# Stepwise replacements in a minibinder against a Penicillium TPR protein

The starting design is a 69-residue minibinder whose first two helices and connecting loop lie against a largely helical surface. That surface belongs to a MalT-like TPR region domain-containing protein from Penicillium, possibly just one domain of it.

Target: MGNIMLQKGCYDQALSLHKEALATYCETMGPDHLTSSDSWNKLGCILSMPKFADQHIGEAEQCLREALRIVQLPANSGNYISGVLTARIWWRLSGILGTCEESQTMQANALEYLEARIGHKVPFEDVGKAFEDLVFYWSR

Starting design: MTRREVLKELFEYQKRLVAEGKMPSPLEEGGLSPEPIAMFLDAKDLGAWAKVLPPEALEEARRIIAKYR

Here is the predicted structure of the unmutated complex.
């Protein structure tokens, strides 16, 4: 994803434009394409930001779960980037689902992936940044 | 053309360029994310696309975006 422009008074417009681009892109690439998963993840992350979360956290969860569904499809499991995308989605979902067993499992799996990938444990407060450092800057 | 129609044409063009090996996939190193261009379309600006497209592809992308009203 390119950067979301964060300007004074532009957050709602940026959200609407991102949704339009996502819908159009899914039509173009197909709803199950791995690139579409990345687009759903970006929207979910935006909706989970403090600016939007009070009104949109349910939608944020739906977006992140759609991203997860796609990245876990068998057709997408052979792509080398699928592992990091999956773990990154798990981390973000665990951050919005609270402390339920599903959330704890997602968090544990995300941390396991991250530690295996970078070779050492990461302080909890740095995990989000560590995942962002593992993806290409366009996906961030 | 409407915003959605122009976006679709641009994304179809990107898809062709990737399929032809003329640019990397959005998921590869150097790839171009599609979502930001929706934010710049009102200004008829390609944003990050202008920085990574080869010259002939840039000209075609500009032609497509010029259709937006």
């Amino acid at each position: 994803m390119g950067n979301i422009m964060l300007q004074k008074g532009c957050y709602d417009q940026a959200l609407s434009l991102h949704k339009e681009a996502l819908a159009t892109y899914c039509e173009t690439m197909g709803p199950d394409h791995l690139t579409s998963s990345d687009s759903w993840n970006k929207l979910g992350c935006i909706l989970s930001m403090p600016k939007f979360a009070d009104q949109h956290i349910g939608e944020a969860e739906q977006c992140l779960r759609e991203a997860l569904r796609i990245v876990q499809l068998p057709a997408n499991s052979g792509n080398y980037i699928s592992g990091v995308l999956t773990a990154r989605i798990w981390w973000r979902l665990s951050g919005i689902l609270g402390t339920c067993e599903e959330s704890q499992t997602m968090q544990a799996n995300a941390l396991e992936y991250l530690e295996a990938r970078i070779g050492h444990k990461v302080p909890f407060e740095d995990v989000g940044k560590a995942f962002e450092d593992l993806v290409f800057y366009w996906s961030r | 053309m409407t915003r959605r129609e122009v976006l679709k044409e641009l994304f179809e063009y990107q898809k062709r360029l990737v399929a032809e090996g003329k640019m990397p996939s959005p998921l590869e190193e150097g790839g171009l994310s599609p979502e930001p261009i929706a934010m710049f379309l009102d200004a008829k600006d390609l944003g990050a696309w202008a920085k990574v497209l080869p010259p002939e592809a840039l000209e075609e992308a500009r032609r497509i975006i010029a259709k937006y009203r």

The binder's first helix runs along the target from Leu17 to Met29. Its loop reaches target Thr35, Phe136 and Trp138, and Glu35 in its second helix pairs with target Lys42. All structures and changes in binding described here are computed, not measured. Each step modifies the baseline, meaning the best design so far.

## Step 1: K8N and E29F

Binder Lys8 grazes target Thr24, Glu27 and Thr28, while Glu29, in the loop, rests on target Phe136. Replacing both brings a large predicted loss, with no reliable binding pose. Either replacement could be responsible.

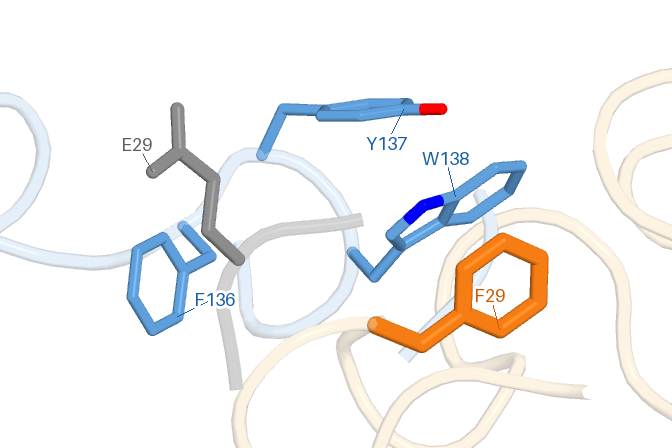
E29F overlaid on the baseline pose near Phe136, Tyr137 and Trp138, with the old side chain gray, the new orange and target residues blue. In every panel, a dashed line is a polar contact in that particular model; only those that persist from model to model count as bonds in the text.

## Step 2: L27Y, S33D and M39K

In the binder, Leu27 meets target Leu34, Thr35 and Asp38, Ser33 hydrogen-bonds to target Lys42, and Met39 touches target Ala14. Predicted binding falls steeply, and the placement becomes uncertain. Added bulk and two new charges are all suspects.

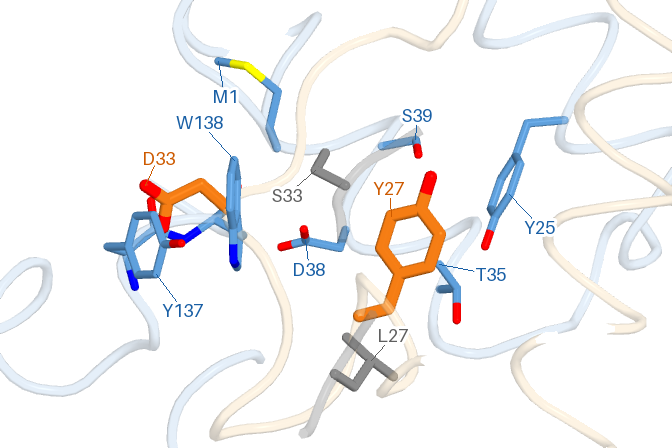
L27Y and S33D overlaid on the baseline pose near target Thr35, Asp38 and Trp138.

## Step 3: E29F and P34L

The Glu29 replacement returns, joined by one at Pro34, which opens the binder's second helix against target Tyr25. The predicted loss is large and the pose unresolved. Proline's rigid ring may help set the helix start, though E29F confounds the comparison.

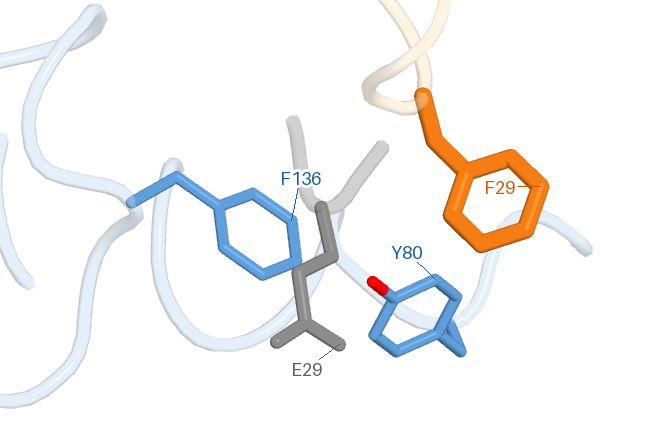
E29F overlaid on the baseline pose near target Tyr80 and Phe136.

## Step 4: R3K and D42I

Binder Arg3 lies against target Leu17 and forms a salt bridge with target Glu20, whereas binder Asp42 has no lasting contact. A large predicted loss follows, without a dependable pose. Lysine keeps the charge but may lack arginine's reach, or D42I may disturb the binder itself.

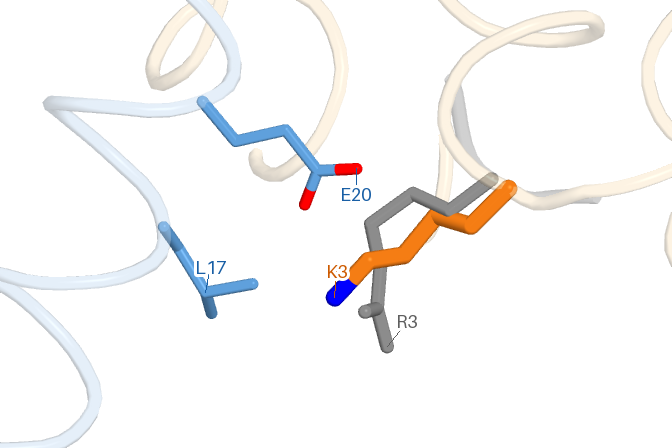
R3K overlaid on the baseline pose beside target Leu17 and Glu20.

## Step 5: F11M and E29M

Binder Phe11 covers target Ala21, Thr24, Tyr25 and Thr28, and Glu29 still meets target Phe136. With methionine at both, the predicted loss is large and no clear pose emerges. A flexible chain may substitute poorly for the flat ring.

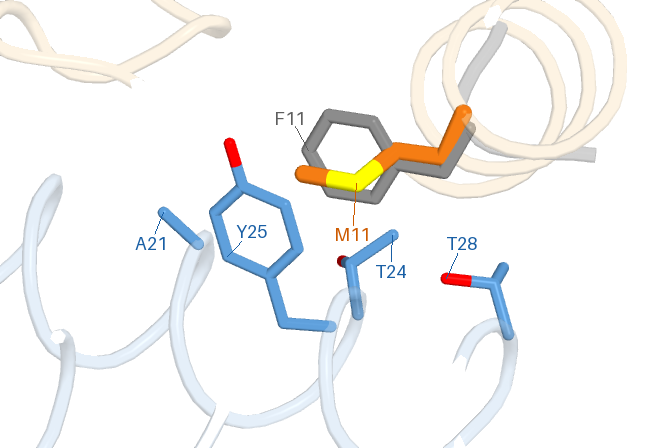
F11M among target Ala21, Thr24, Tyr25 and Thr28.

## Step 6: K8H and P34A

These replacements remove the binder's lysine near target Glu27 and its proline on target Tyr25. The model gives a large loss and cannot settle on a placement. Lost charge or lost rigidity could account for it.

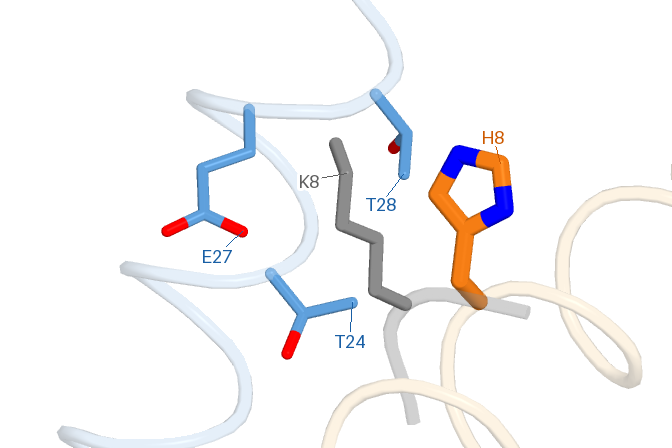
K8H near target Thr24, Glu27 and Thr28.

## Step 7: S33Q and F40I

Binder Ser33 hydrogen-bonds to target Lys42, while Phe40, in the second helix, makes no steady contact. The pair yields a predicted gain and becomes the baseline.

Gln33 keeps the hydrogen bond, and Ile40 stays off the target. Binder Leu27 now reaches target Ile81, and Pro34 reaches target Thr35. The first helix gives up contacts with target Leu17, Ala21 and the Thr28 backbone. This suggests a shift in seating that cannot be assigned to either replacement alone.

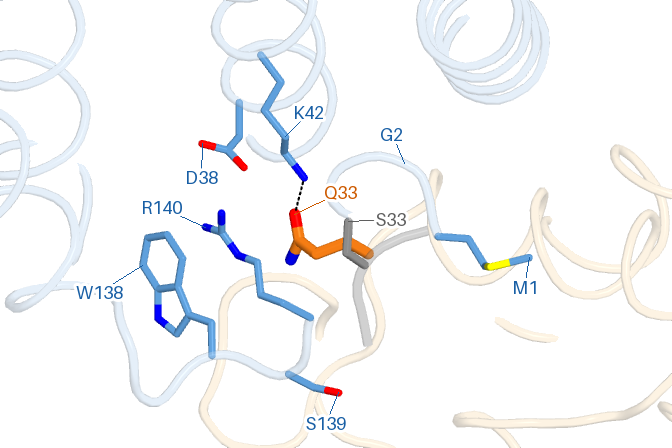
S33Q near target Asp38, Lys42, Trp138 and Ser139.

## Step 8: R3L and L32M

Binder Arg3 still pairs with target Glu20, and Leu32 only brushes target Ser139. Here the predicted loss is large, with no trustworthy pose. Leucine cannot form the salt bridge, a plausible cause.

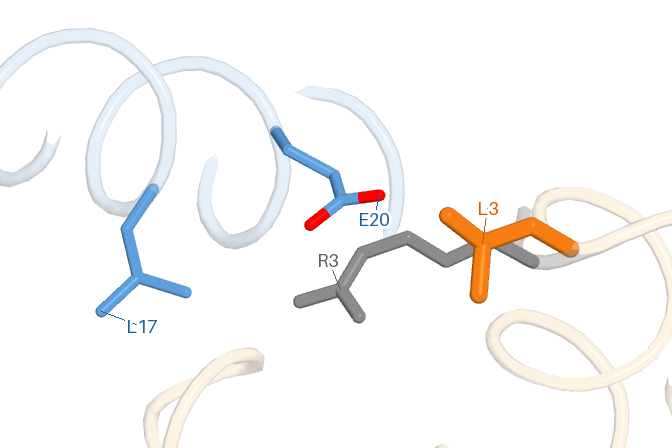
R3L overlaid on the baseline pose beside target Leu17 and Glu20.

## Step 9: L7Y and E28Y

Binder Leu7 nestles against target Glu20 and Thr24, and Glu28 skims target Tyr80 and Trp138. Two tyrosines produce a large predicted loss and leave the pose in doubt. The space between the helices may suit leucine's shape specifically.

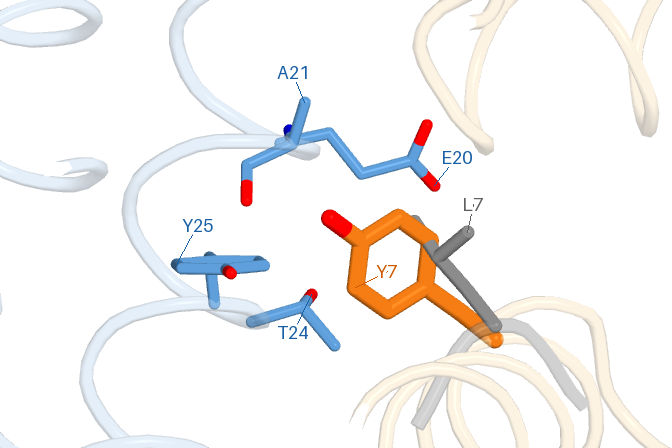
L7Y overlaid on the baseline pose near target Glu20, Ala21, Thr24 and Tyr25.

## Step 10: E29S and E35D

Binder Glu29 now rests on target Tyr137. Binder Glu35 touches target His18, hydrogen-bonds to Ser39 and forms a salt bridge with Lys42. Shortening both gives a large predicted loss and no settled pose. Aspartate, one carbon shorter, may not reach those partners.

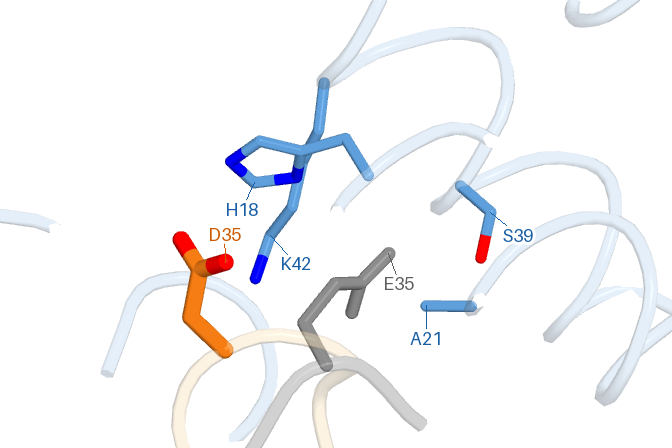
E35D near target His18, Ser39 and Lys42.

## Step 11: Q33P and P34Y

Binder Gln33 bonds to target Lys42, and Pro34 sits on target Tyr25 and Thr35. Predicted binding drops sharply, with no credible placement. Proline's side chain cannot hydrogen-bond, and moving the ring one position may distort the turn.

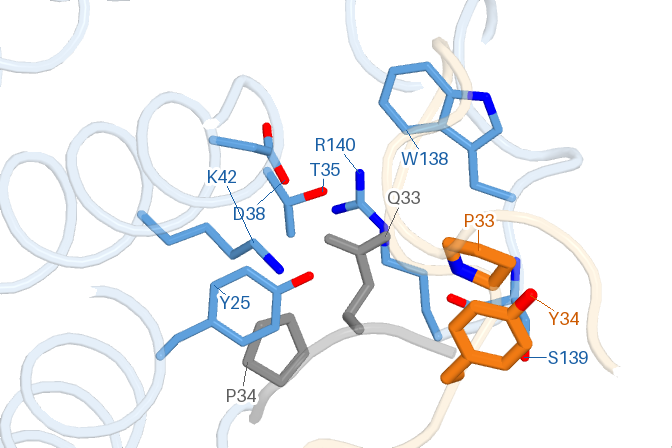
Q33P and P34Y overlaid on the baseline pose near target Tyr25, Thr35 and Lys42.

## Step 12: L27S and E35Y

Binder Leu27 contacts target Leu34, Thr35, Asp38, Ile81 and Trp138, while Glu35 holds target Ser39 and Lys42. The result is a large predicted loss and an undetermined pose. Serine offers little nonpolar surface and tyrosine no charge, so both anchors probably suffer.

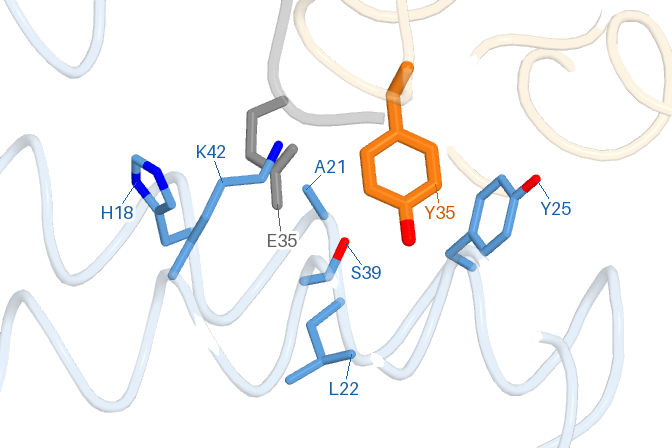
E35Y overlaid on the baseline pose near target His18, Ser39 and Lys42.

## Step 13: E12N, Q14N and A48E

Binder Glu12 leans on target Thr28, Gln14 grazes target Tyr25, and Ala48, in the third helix, no longer has a steady partner. Together the replacements give a predicted gain and are carried forward.

Asn12 only skims target Thr28 and Met29, Asn14 withdraws, and Glu48 meets target Met1. Binder Lys8 gains a salt bridge with target Glu27, and Leu32 settles against target Trp138. Removing the acid at position 12 may free Lys8 for that pairing, although no replacement is isolated.

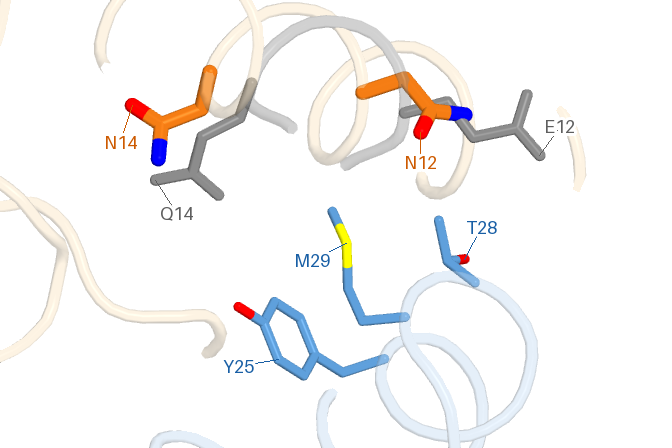
E12N and Q14N near target Tyr25, Thr28 and Met29.

## Step 14: Q33E and M39L

Binder Gln33 now hydrogen-bonds to target Asp38, Lys42 and Ser139 and lies against Tyr137. Binder Met39 touches target Met1, Met5 and Leu17. The predicted loss is large.

Glu33 forms a salt bridge with target Lys42 but sits close to the equally negative Asp38. Leu39 misses target Met5, binder Pro36 and Trp49 leave target Trp138, and Pro36 also leaves Ser139. A neutral amide, which both donates and accepts hydrogen bonds, probably suits this mixed-charge site better.

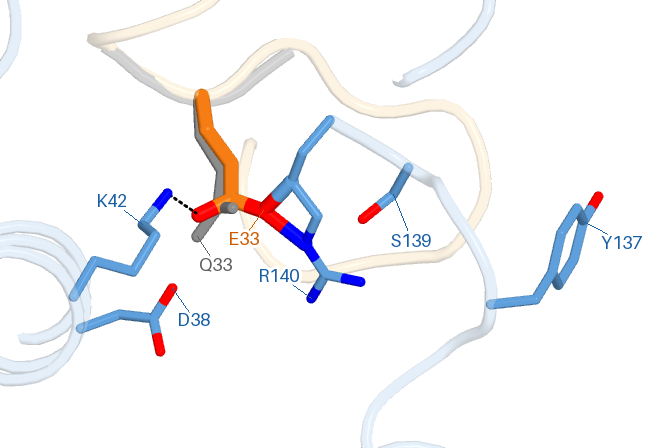
Q33E near target Asp38, Lys42 and Ser139.

## Step 15: N12E, Q33P and P34Y

Binder Asn12, lightly touching target Thr28 and Met29, reverts to glutamate. Gln33 in its polar site and Pro34 on target Tyr25 and Thr35 change as in step 11. A large predicted loss results, without a secure pose, so the repeated pair is the likely cause.

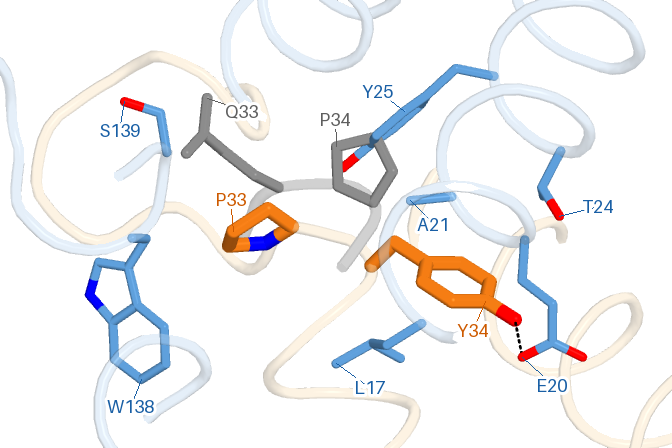
P34Y and Q33P with target Tyr25, Trp138 and Ser139.

## Step 16: L7M and L32Y

Binder Leu7 contacts target Glu20 and Thr24, and Leu32 contacts target Trp138. The predicted loss is large and the docking uncertain. Leucine's branched shape may matter at either site, but contacts cannot say which.

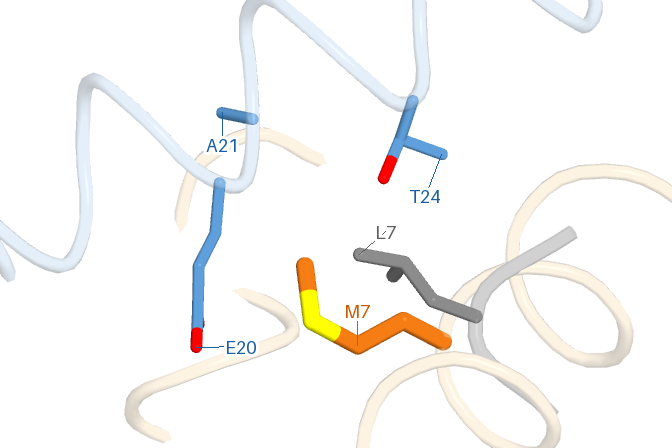
L7M beside target Glu20, Ala21 and Thr24.

## Step 17: N12E and P36W

Binder Asn12 skims target Thr28 and Met29, while Pro36, in the second helix, lies against target Trp138 and Ser139. This pair gives a predicted loss, though a more moderate one.

Glu12 regains target Thr28, Trp36 meets target Tyr137 and Trp138, and binder Glu35 adds packing against target Lys42. However, binder Leu32 and Trp49 both lose target Trp138, suggesting that the bulky ring displaces them.

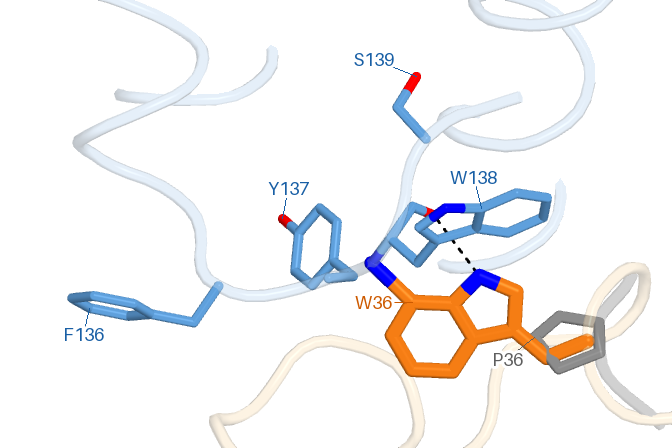
P36W near target Phe136, Tyr137, Trp138 and Ser139.

## The final design

The best design comes from step 13 and carries E12N, Q14N, S33Q, F40I and A48E. It shows a large predicted gain over the start, with a confidently modelled interface.

Final design: MTRREVLKELFNYNKRLVAEGKMPSPLEEGGLQPEPIAMILDAKDLGEWAKVLPPEALEEARRIIAKYR

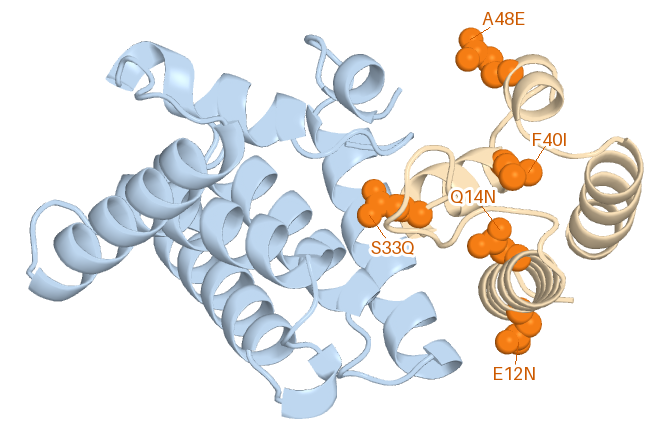
The final complex, with the target pale blue, the binder pale orange and replaced side chains as orange spheres.

## What the target wants

Because replacements came in groups, these preferences are inferences. On the binder's first helix, the predictions favor positive Arg3, Arg4 and Lys8 facing target Glu20 and Glu27, with nonpolar Leu7 and Phe11 around target Thr24.

Further along, they favor binder Leu27 against target Leu34 and Ile81, neutral Gln33 between target Asp38 and Lys42, and rigid Pro34 on target Tyr25. Full-length Glu35 suits target Ser39 and Lys42, and Met39 suits the nonpolar patch around target Leu17. Binder Leu32, Pro36 and Trp49 together hold target Trp138.

The predictions argue against an acid or proline at binder position 33, bulky rings at 7, 34 or 36, and replacing Arg3, Glu29 or Glu35, even with similar side chains at 3 and 35.